Target, head decoration protein from an unclassified Mesorhizobium: MWTENVALVAHEGRHAAEFILSEGNGHISRDLGKAGATLAPGAVVKLSGNKLVSYDGTGTVAGIMMYDCVDDAIVTFIVRKAEVNGKLLTSTEQTSGEIDAGAIAGLLALGIAVR

Starting nanobody binder, numbered sequentially along its chain: QVQLQESGGGLVQPGGSLRLSCAASGTSHNMYYMGWYRQAPGKERELVASIIDDEDTYYAESVEGRFTISRDNVKNTLYLQMNSLKPEDTAMYYCRDDQRGSWGQGTQVTVSS

Predicted complex (target, then binder):
């Protein structure tokens, strides 16, 4: 049973992680992963093999990218216990700048609330 | 636009130590992901260590406990301290800006008795 203390994480200036509204203490909301492509902040991702790639409406959502990165980089990404601004997220299947229902449902299943 | 220059490589005996440096220029911020990679003759380039957002580090299993990645954000310099060196650590070592994909030129480390 998770008991949560939520801390606002903010970066100043031109920031990659602006989509985060709140997340768990001590960055318990984050894991390390390996990038399998060039990825941008706010990209909803899935695992393809052992690498993170953009969520394309298929497979299981793994989380959300925090910063831009290139292929093979070791990165941190949001995987649980967070609230996020859905308008700042992206997925491969976007229309009018909004992420798809599958991405939203996948994030909810991880314990990431999309606002 | 980021330019990276490695230094500190050389010839060392097994069990010895070296400290690699990677000086970055062309930007002073937004380098959240940086890493050291190496390539031995006839092998693919492999990740050795990463530093993530100044708080987290990652090490390949083959170097964990022996190598330490760090950086000095004032000097914009990434470091790799390599202790207890083994012949299998012989490789060209590269630093990389893992956000933008820029590589340094590399510095040779040779561990030989």

Every structure and binding outcome here comes from a computed prediction of the interface, and none from measurement.

## Step 1: Ser28 and His29

Problem: In the binder's CDR1, neither Ser28 nor His29 keeps a steady contact with the target. What follows from swapping Ser28 to Thr and His29 to Phe?

Solution: Predicted affinity decreases, so the starting sequence remains the working design. The variant has no reliable modelled placement. The contacts do not explain the loss, and this step cannot separate the swaps.

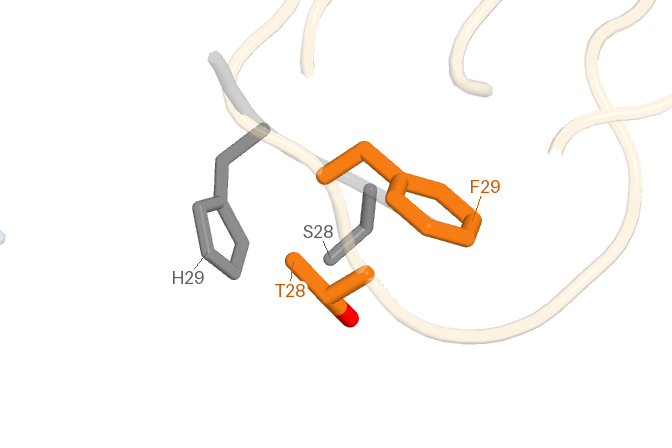
Ser28 to Thr and His29 to Phe, with old side chains gray and new ones orange; target residues, blue in close-ups, are too distant to appear. In every panel, a dashed line is a polar contact in that particular model; the discussion ignores those that don't recur across predictions.

## Step 2: Glu55

Problem: Glu55 in CDR2 hydrogen-bonds to target His27. How does Glu55 to Gln fare?

Solution: Predicted binding is essentially unchanged, and Glu55 stays. Gln55 has no lasting target contact, which suggests that the hydrogen bond contributes little.

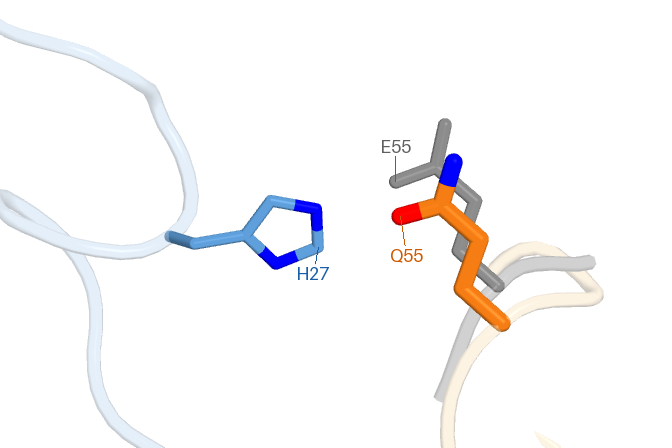
Glu55 to Gln, with target His27.

## Step 3: Arg96

Problem: Arg96 in CDR3 hydrogen-bonds to the backbone of target Asp71. What does Arg96 to Asp do?

Solution: It is predicted to destabilize the complex greatly and is dropped. No dependable binding arrangement emerges. Aspartate lacks arginine's reach and hydrogen-bond donors, and its negative charge is probably unwelcome near target Asp71 and Asp72.

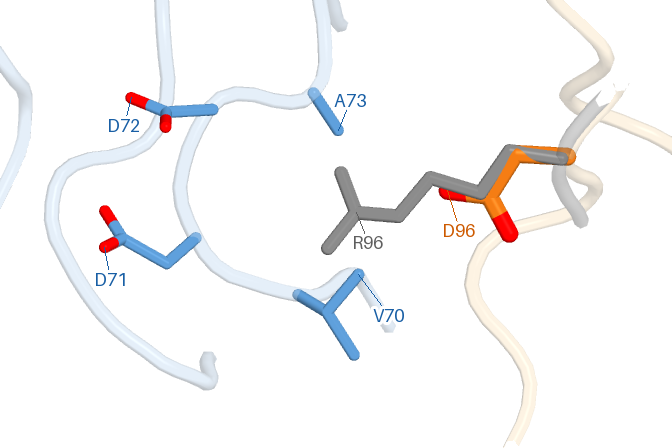
Arg96 to Asp, overlaid on the earlier pose, with target Val70, Asp71, Asp72 and Ala73.

## Step 4: Gly101

Problem: Gly101 in CDR3 only grazes target Val70. What is the effect of Gly101 to Ala?

Solution: Predicted affinity decreases sharply, and Gly101 stays. The variant cannot be placed with confidence. So faint a contact hardly explains this; the loop may need a backbone shape or tight fit that glycine allows.

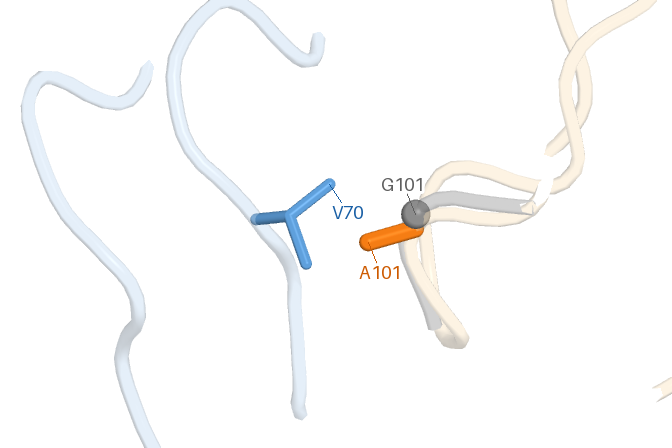
Gly101 to Ala, overlaid on the earlier pose, with target Val70.

## Step 5: Tyr32 and Gly101

Problem: Tyr32 in CDR1 rests against target Tyr67, while binder Gly101 brushes target Val70. How do Tyr32 to Phe and Gly101 to Asn fare together?

Solution: The variant is predicted to bind far more weakly and is set aside. Its position on the target is uncertain. Given step 4, losing glycine could be enough, so the value of the tyrosine hydroxyl remains unknown.

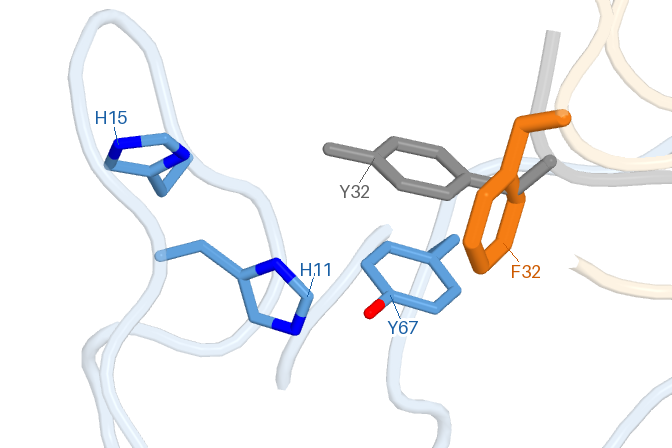
Tyr32 to Phe, overlaid on the earlier pose, with target His11, His15 and Tyr67.

## Step 6: Asp53

Problem: Asp53 in CDR2 makes only glancing contact with target Tyr67. What comes of Asp53 to Glu?

Solution: The swap is expected to enhance affinity and joins the working design. Glu53 hydrogen-bonds to target Thr76. The extra methylene probably lets the same charged group reach a partner that aspartate cannot.

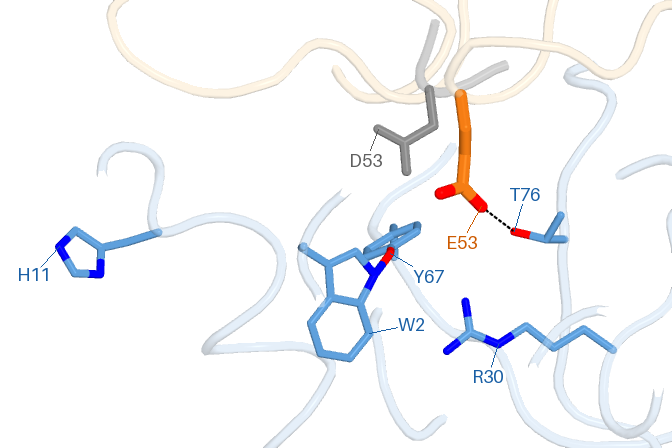
Asp53 to Glu, with target residues including Arg30, Tyr67 and Thr76.

## Step 7: Tyr58

Problem: Tyr58 in CDR2 lies against target Ile74. What happens with Tyr58 to His?

Solution: Predicted binding is reduced, and Tyr58 stays. His58 still meets Ile74, but its smaller, more polar ring is probably a poorer partner for that hydrophobic side chain.

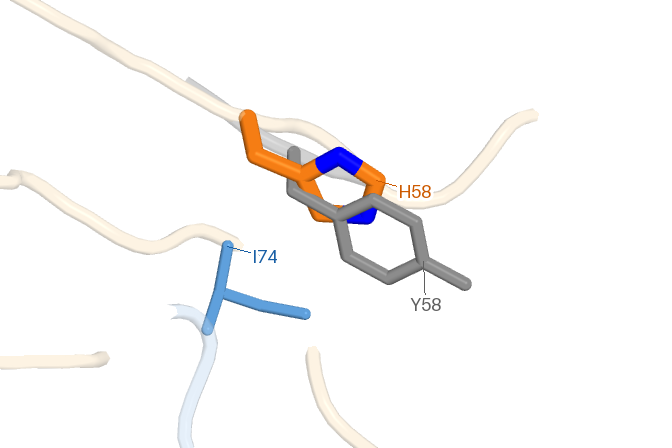
Tyr58 to His, with target Ile74.

## Step 8: Ser50

Problem: Ser50 in CDR2 also sits against target Ile74. How does the complex respond to Ser50 to Val?

Solution: Predicted affinity decreases steeply, so Ser50 is retained. The model finds no convincing placement. Although valine suits isoleucine chemically, its branched side chain may crowd a space that serine fits.

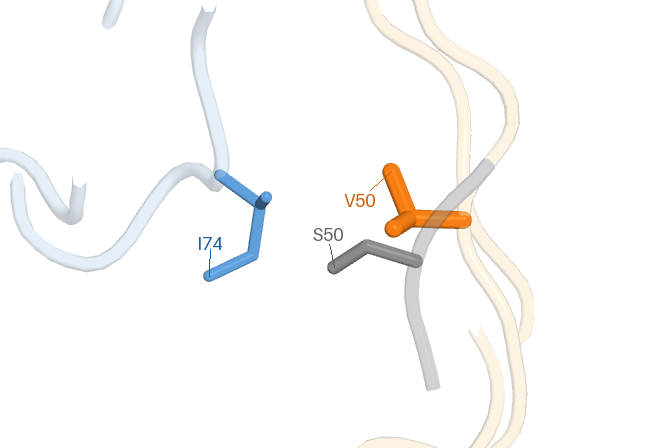
Ser50 to Val, with target Ile74.

## Step 9: Ser28

Problem: Binder Ser28 has no consistent contact with the target. What does Ser28 to Thr do alone?

Solution: It is predicted to stabilize the complex and is carried forward with Glu53. Thr28 has no consistent contact either, so any benefit may come indirectly through the shape of CDR1. This points to Phe29 as the liability in step 1, although the working design has changed since then.

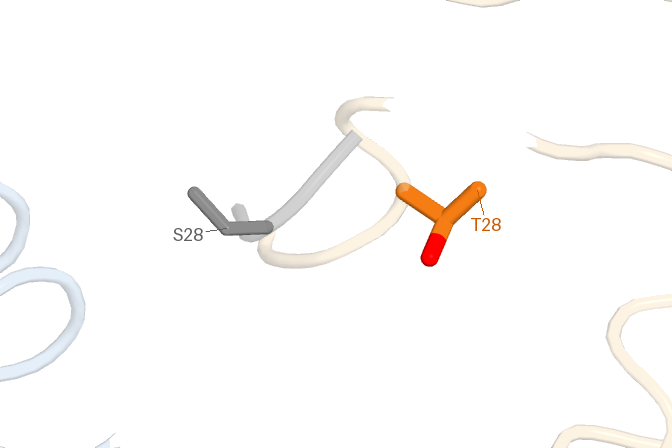
Ser28 to Thr, with the old binder overlaid on the new pose and no target residue near enough to draw.

## Step 10: Asp98

Problem: Asp98 in CDR3 shares a backbone-to-backbone hydrogen bond with target Val70 and leans on target Ala73. What follows from Asp98 to Ala?

Solution: The swap is expected to reduce affinity greatly and is discarded. No trustworthy bound structure results. Alanine retains the backbone atoms for that bond, so the aspartate side chain may help hold the loop in position.

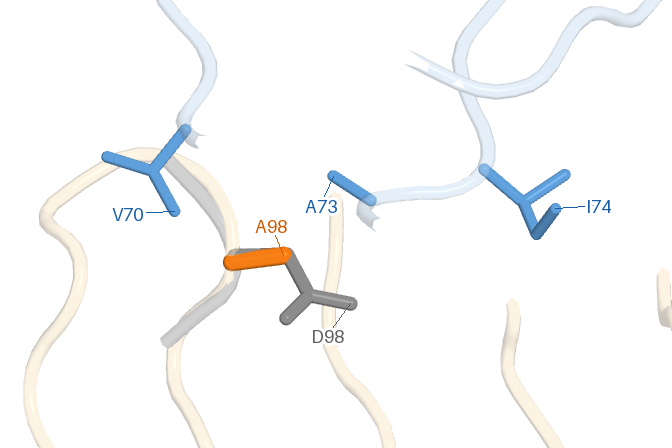
Asp98 to Ala, overlaid on the earlier pose, with target Val70, Ala73 and Ile74.

## Step 11: Ile52

Problem: Ile52 in CDR2 contacts target Leu32, Ile74 and Thr76, all on strands. How does Ile52 to Met fare?

Solution: Predicted binding is about the same, and the swap is not kept. Met52 retains those contacts and adds target Val75, while binder Glu53 settles against Thr76. Methionine's flexibility may offset the extra packing.

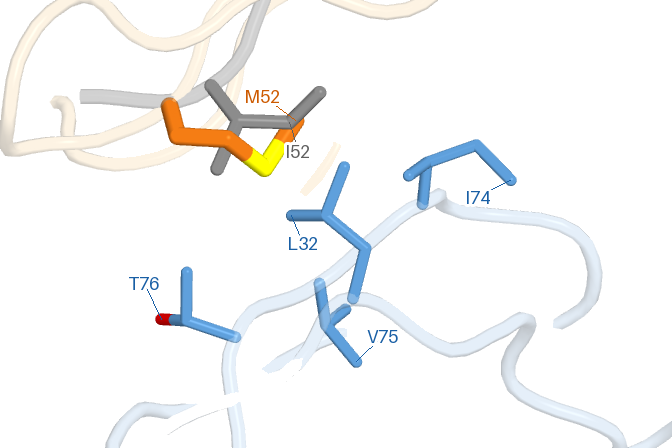
Ile52 to Met, with target Leu32, Ile74, Val75 and Thr76.

## Step 12: Arg96

Problem: Binder Arg96 donates a hydrogen bond to the backbone of target Asp71. What is the effect of Arg96 to Glu?

Solution: The variant is predicted to bind much more weakly, and Arg96 stays. Its binding mode is unresolved. Glutamate is longer than the aspartate of step 3 but also fails, suggesting that this position needs a donor, a positive charge or both.

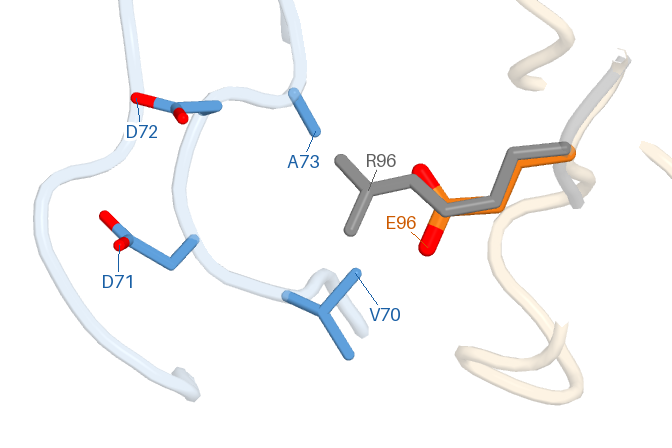
Arg96 to Glu, overlaid on the earlier pose, with target Val70, Asp71, Asp72 and Ala73.

## Step 13: Asp97 and Asp98

Problem: In CDR3, Asp97 skims target Val70, while Asp98 bonds to that residue's backbone and contacts target Ala73. What happens with Asp97 to Gly and Asp98 to Ser?

Solution: Predicted binding is greatly reduced, and both aspartates stay. The variant has no reliable placement. Losing Asp98 may suffice, as in step 10, though a glycine at 97 could also loosen the loop.

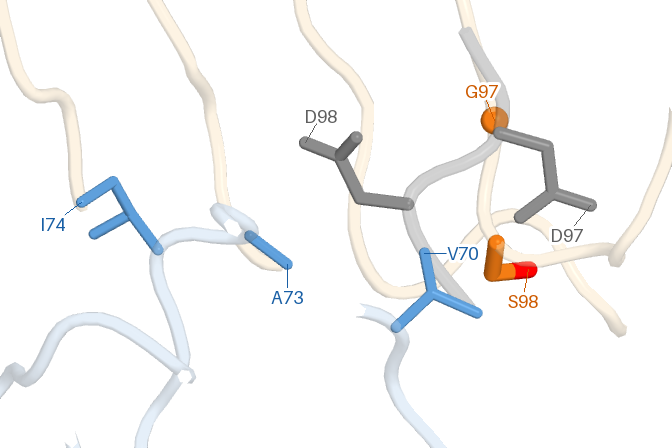
Asp97 to Gly and Asp98 to Ser, overlaid on the earlier pose, with target Val70, Ala73 and Ile74.

## Step 14: Ile52 and Asp56

Problem: In CDR2, Ile52 touches target Leu32, Ile74 and Thr76, and Asp56 also touches Leu32. What comes of Ile52 to Leu with Asp56 to Ile?

Solution: Predicted affinity increases, and both swaps enter the working design. Leu52 lies on target Ile74, Val75 and Thr76, Ile56 covers target Leu32, and binder Glu53 gains packing against Thr76. Replacing a charge with a hydrocarbon beside Leu32 plausibly helps, but neither swap is tested alone.

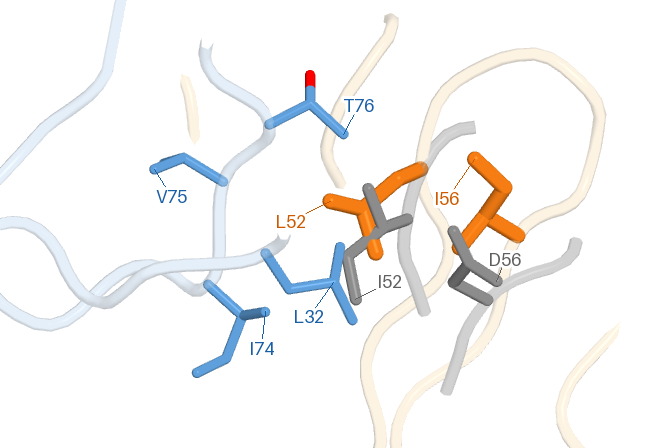
Ile52 to Leu and Asp56 to Ile, with target Leu32, Ile74, Val75 and Thr76.

## Step 15: Tyr32 and Glu53

Problem: Binder Tyr32 rests on target Tyr67. Binder Glu53 by now forms a salt bridge with target Arg30, touches Tyr67 and Thr76, and hydrogen-bonds to Thr76. How do Tyr32 to Arg and Glu53 to Pro fare?

Solution: The pair is predicted to destabilize the complex and is dropped. Arg32 keeps the Tyr67 contact and forms a salt bridge with target Glu12, but Pro53 has no steady partner. The binder shifts, and its Tyr33 loses a hydrogen bond to Thr76 while Leu52 loses its packing there. These losses probably outweigh the new bridge.

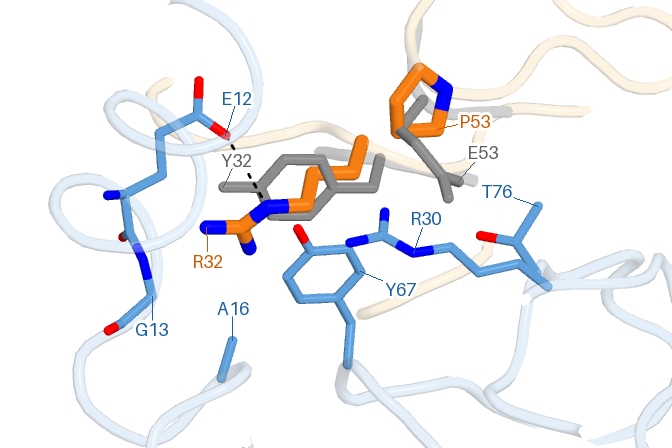
Tyr32 to Arg and Glu53 to Pro, with target residues including Glu12, Arg30, Tyr67 and Thr76.

## Step 16: Asp54 and Arg100

Problem: Asp54 in CDR2 forms a salt bridge with target Arg14, and Arg100 in CDR3 grazes target Val70. What follows from Asp54 to Pro and Arg100 to Ile?

Solution: The pair is expected to reduce affinity sharply, and neither swap is kept. Pro54 has no stable contact, while Ile100 still grazes Val70. As the binder moves, its Tyr32 leaves target Tyr67, and its Tyr33 loses target Cys69 and the bond to the Thr76 backbone. The lost bridge and proline's rigidity are plausible causes, though Ile100 may contribute.

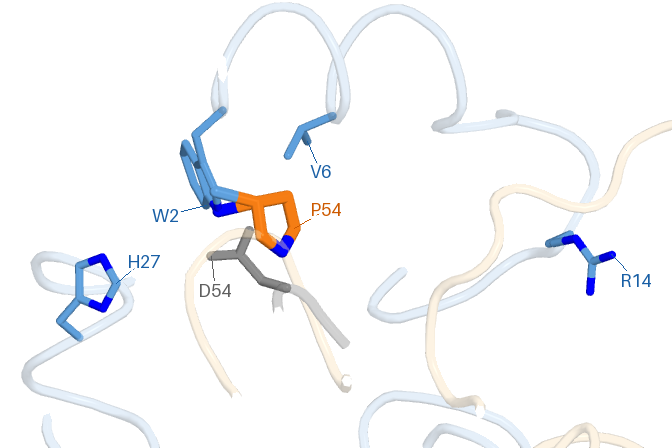
Asp54 to Pro, with target Trp2, Val6, Arg14 and His27.

## What the predictions favor

The best design is the one from step 14: QVQLQESGGGLVQPGGSLRLSCAASGTTHNMYYMGWYRQAPGKERELVASILEDEITYYAESVEGRFTISRDNVKNTLYLQMNSLKPEDTAMYYCRDDQRGSWGQGTQVTVSS

It carries Ser28 to Thr, Ile52 to Leu, Asp53 to Glu and Asp56 to Ile, and is predicted to bind far more tightly than the start, with a confidently modelled interface.

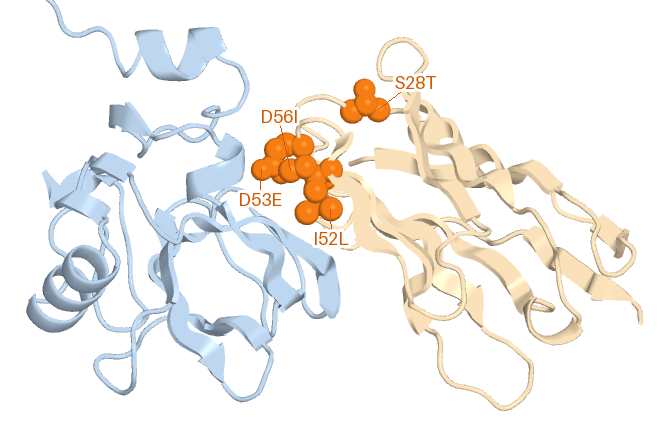
The whole final complex, with the target pale blue, the binder pale orange and the changed side chains as orange spheres.

The predictions favor a close, largely hydrophobic cover over the target's strands. Binder Leu47, Leu52, Tyr58 and the small Ser50 surround target Ile74, with Ile56 on target Leu32. The binder's aromatic Tyr32 and Tyr33 meet target Tyr67, and Tyr33 also hydrogen-bonds to target Thr76.

Around that patch, they favor matched polar groups: binder Glu53 reaching target Arg30 and Thr76, Asp54 paired with target Arg14, and Gln99 bonded to target Asp68. Binder Arg96 and Asp98 hold the target's backbone at Asp71 and Val70, respectively. Threonine is preferred to serine at binder position 28, despite having no steady contact.

In the binder, the predictions argue against acids at 96, valine at 50, histidine at 58, and replacing Asp98 or Gly101. Proline at 53 or 54 also looks unfavorable, although each appears only alongside another swap.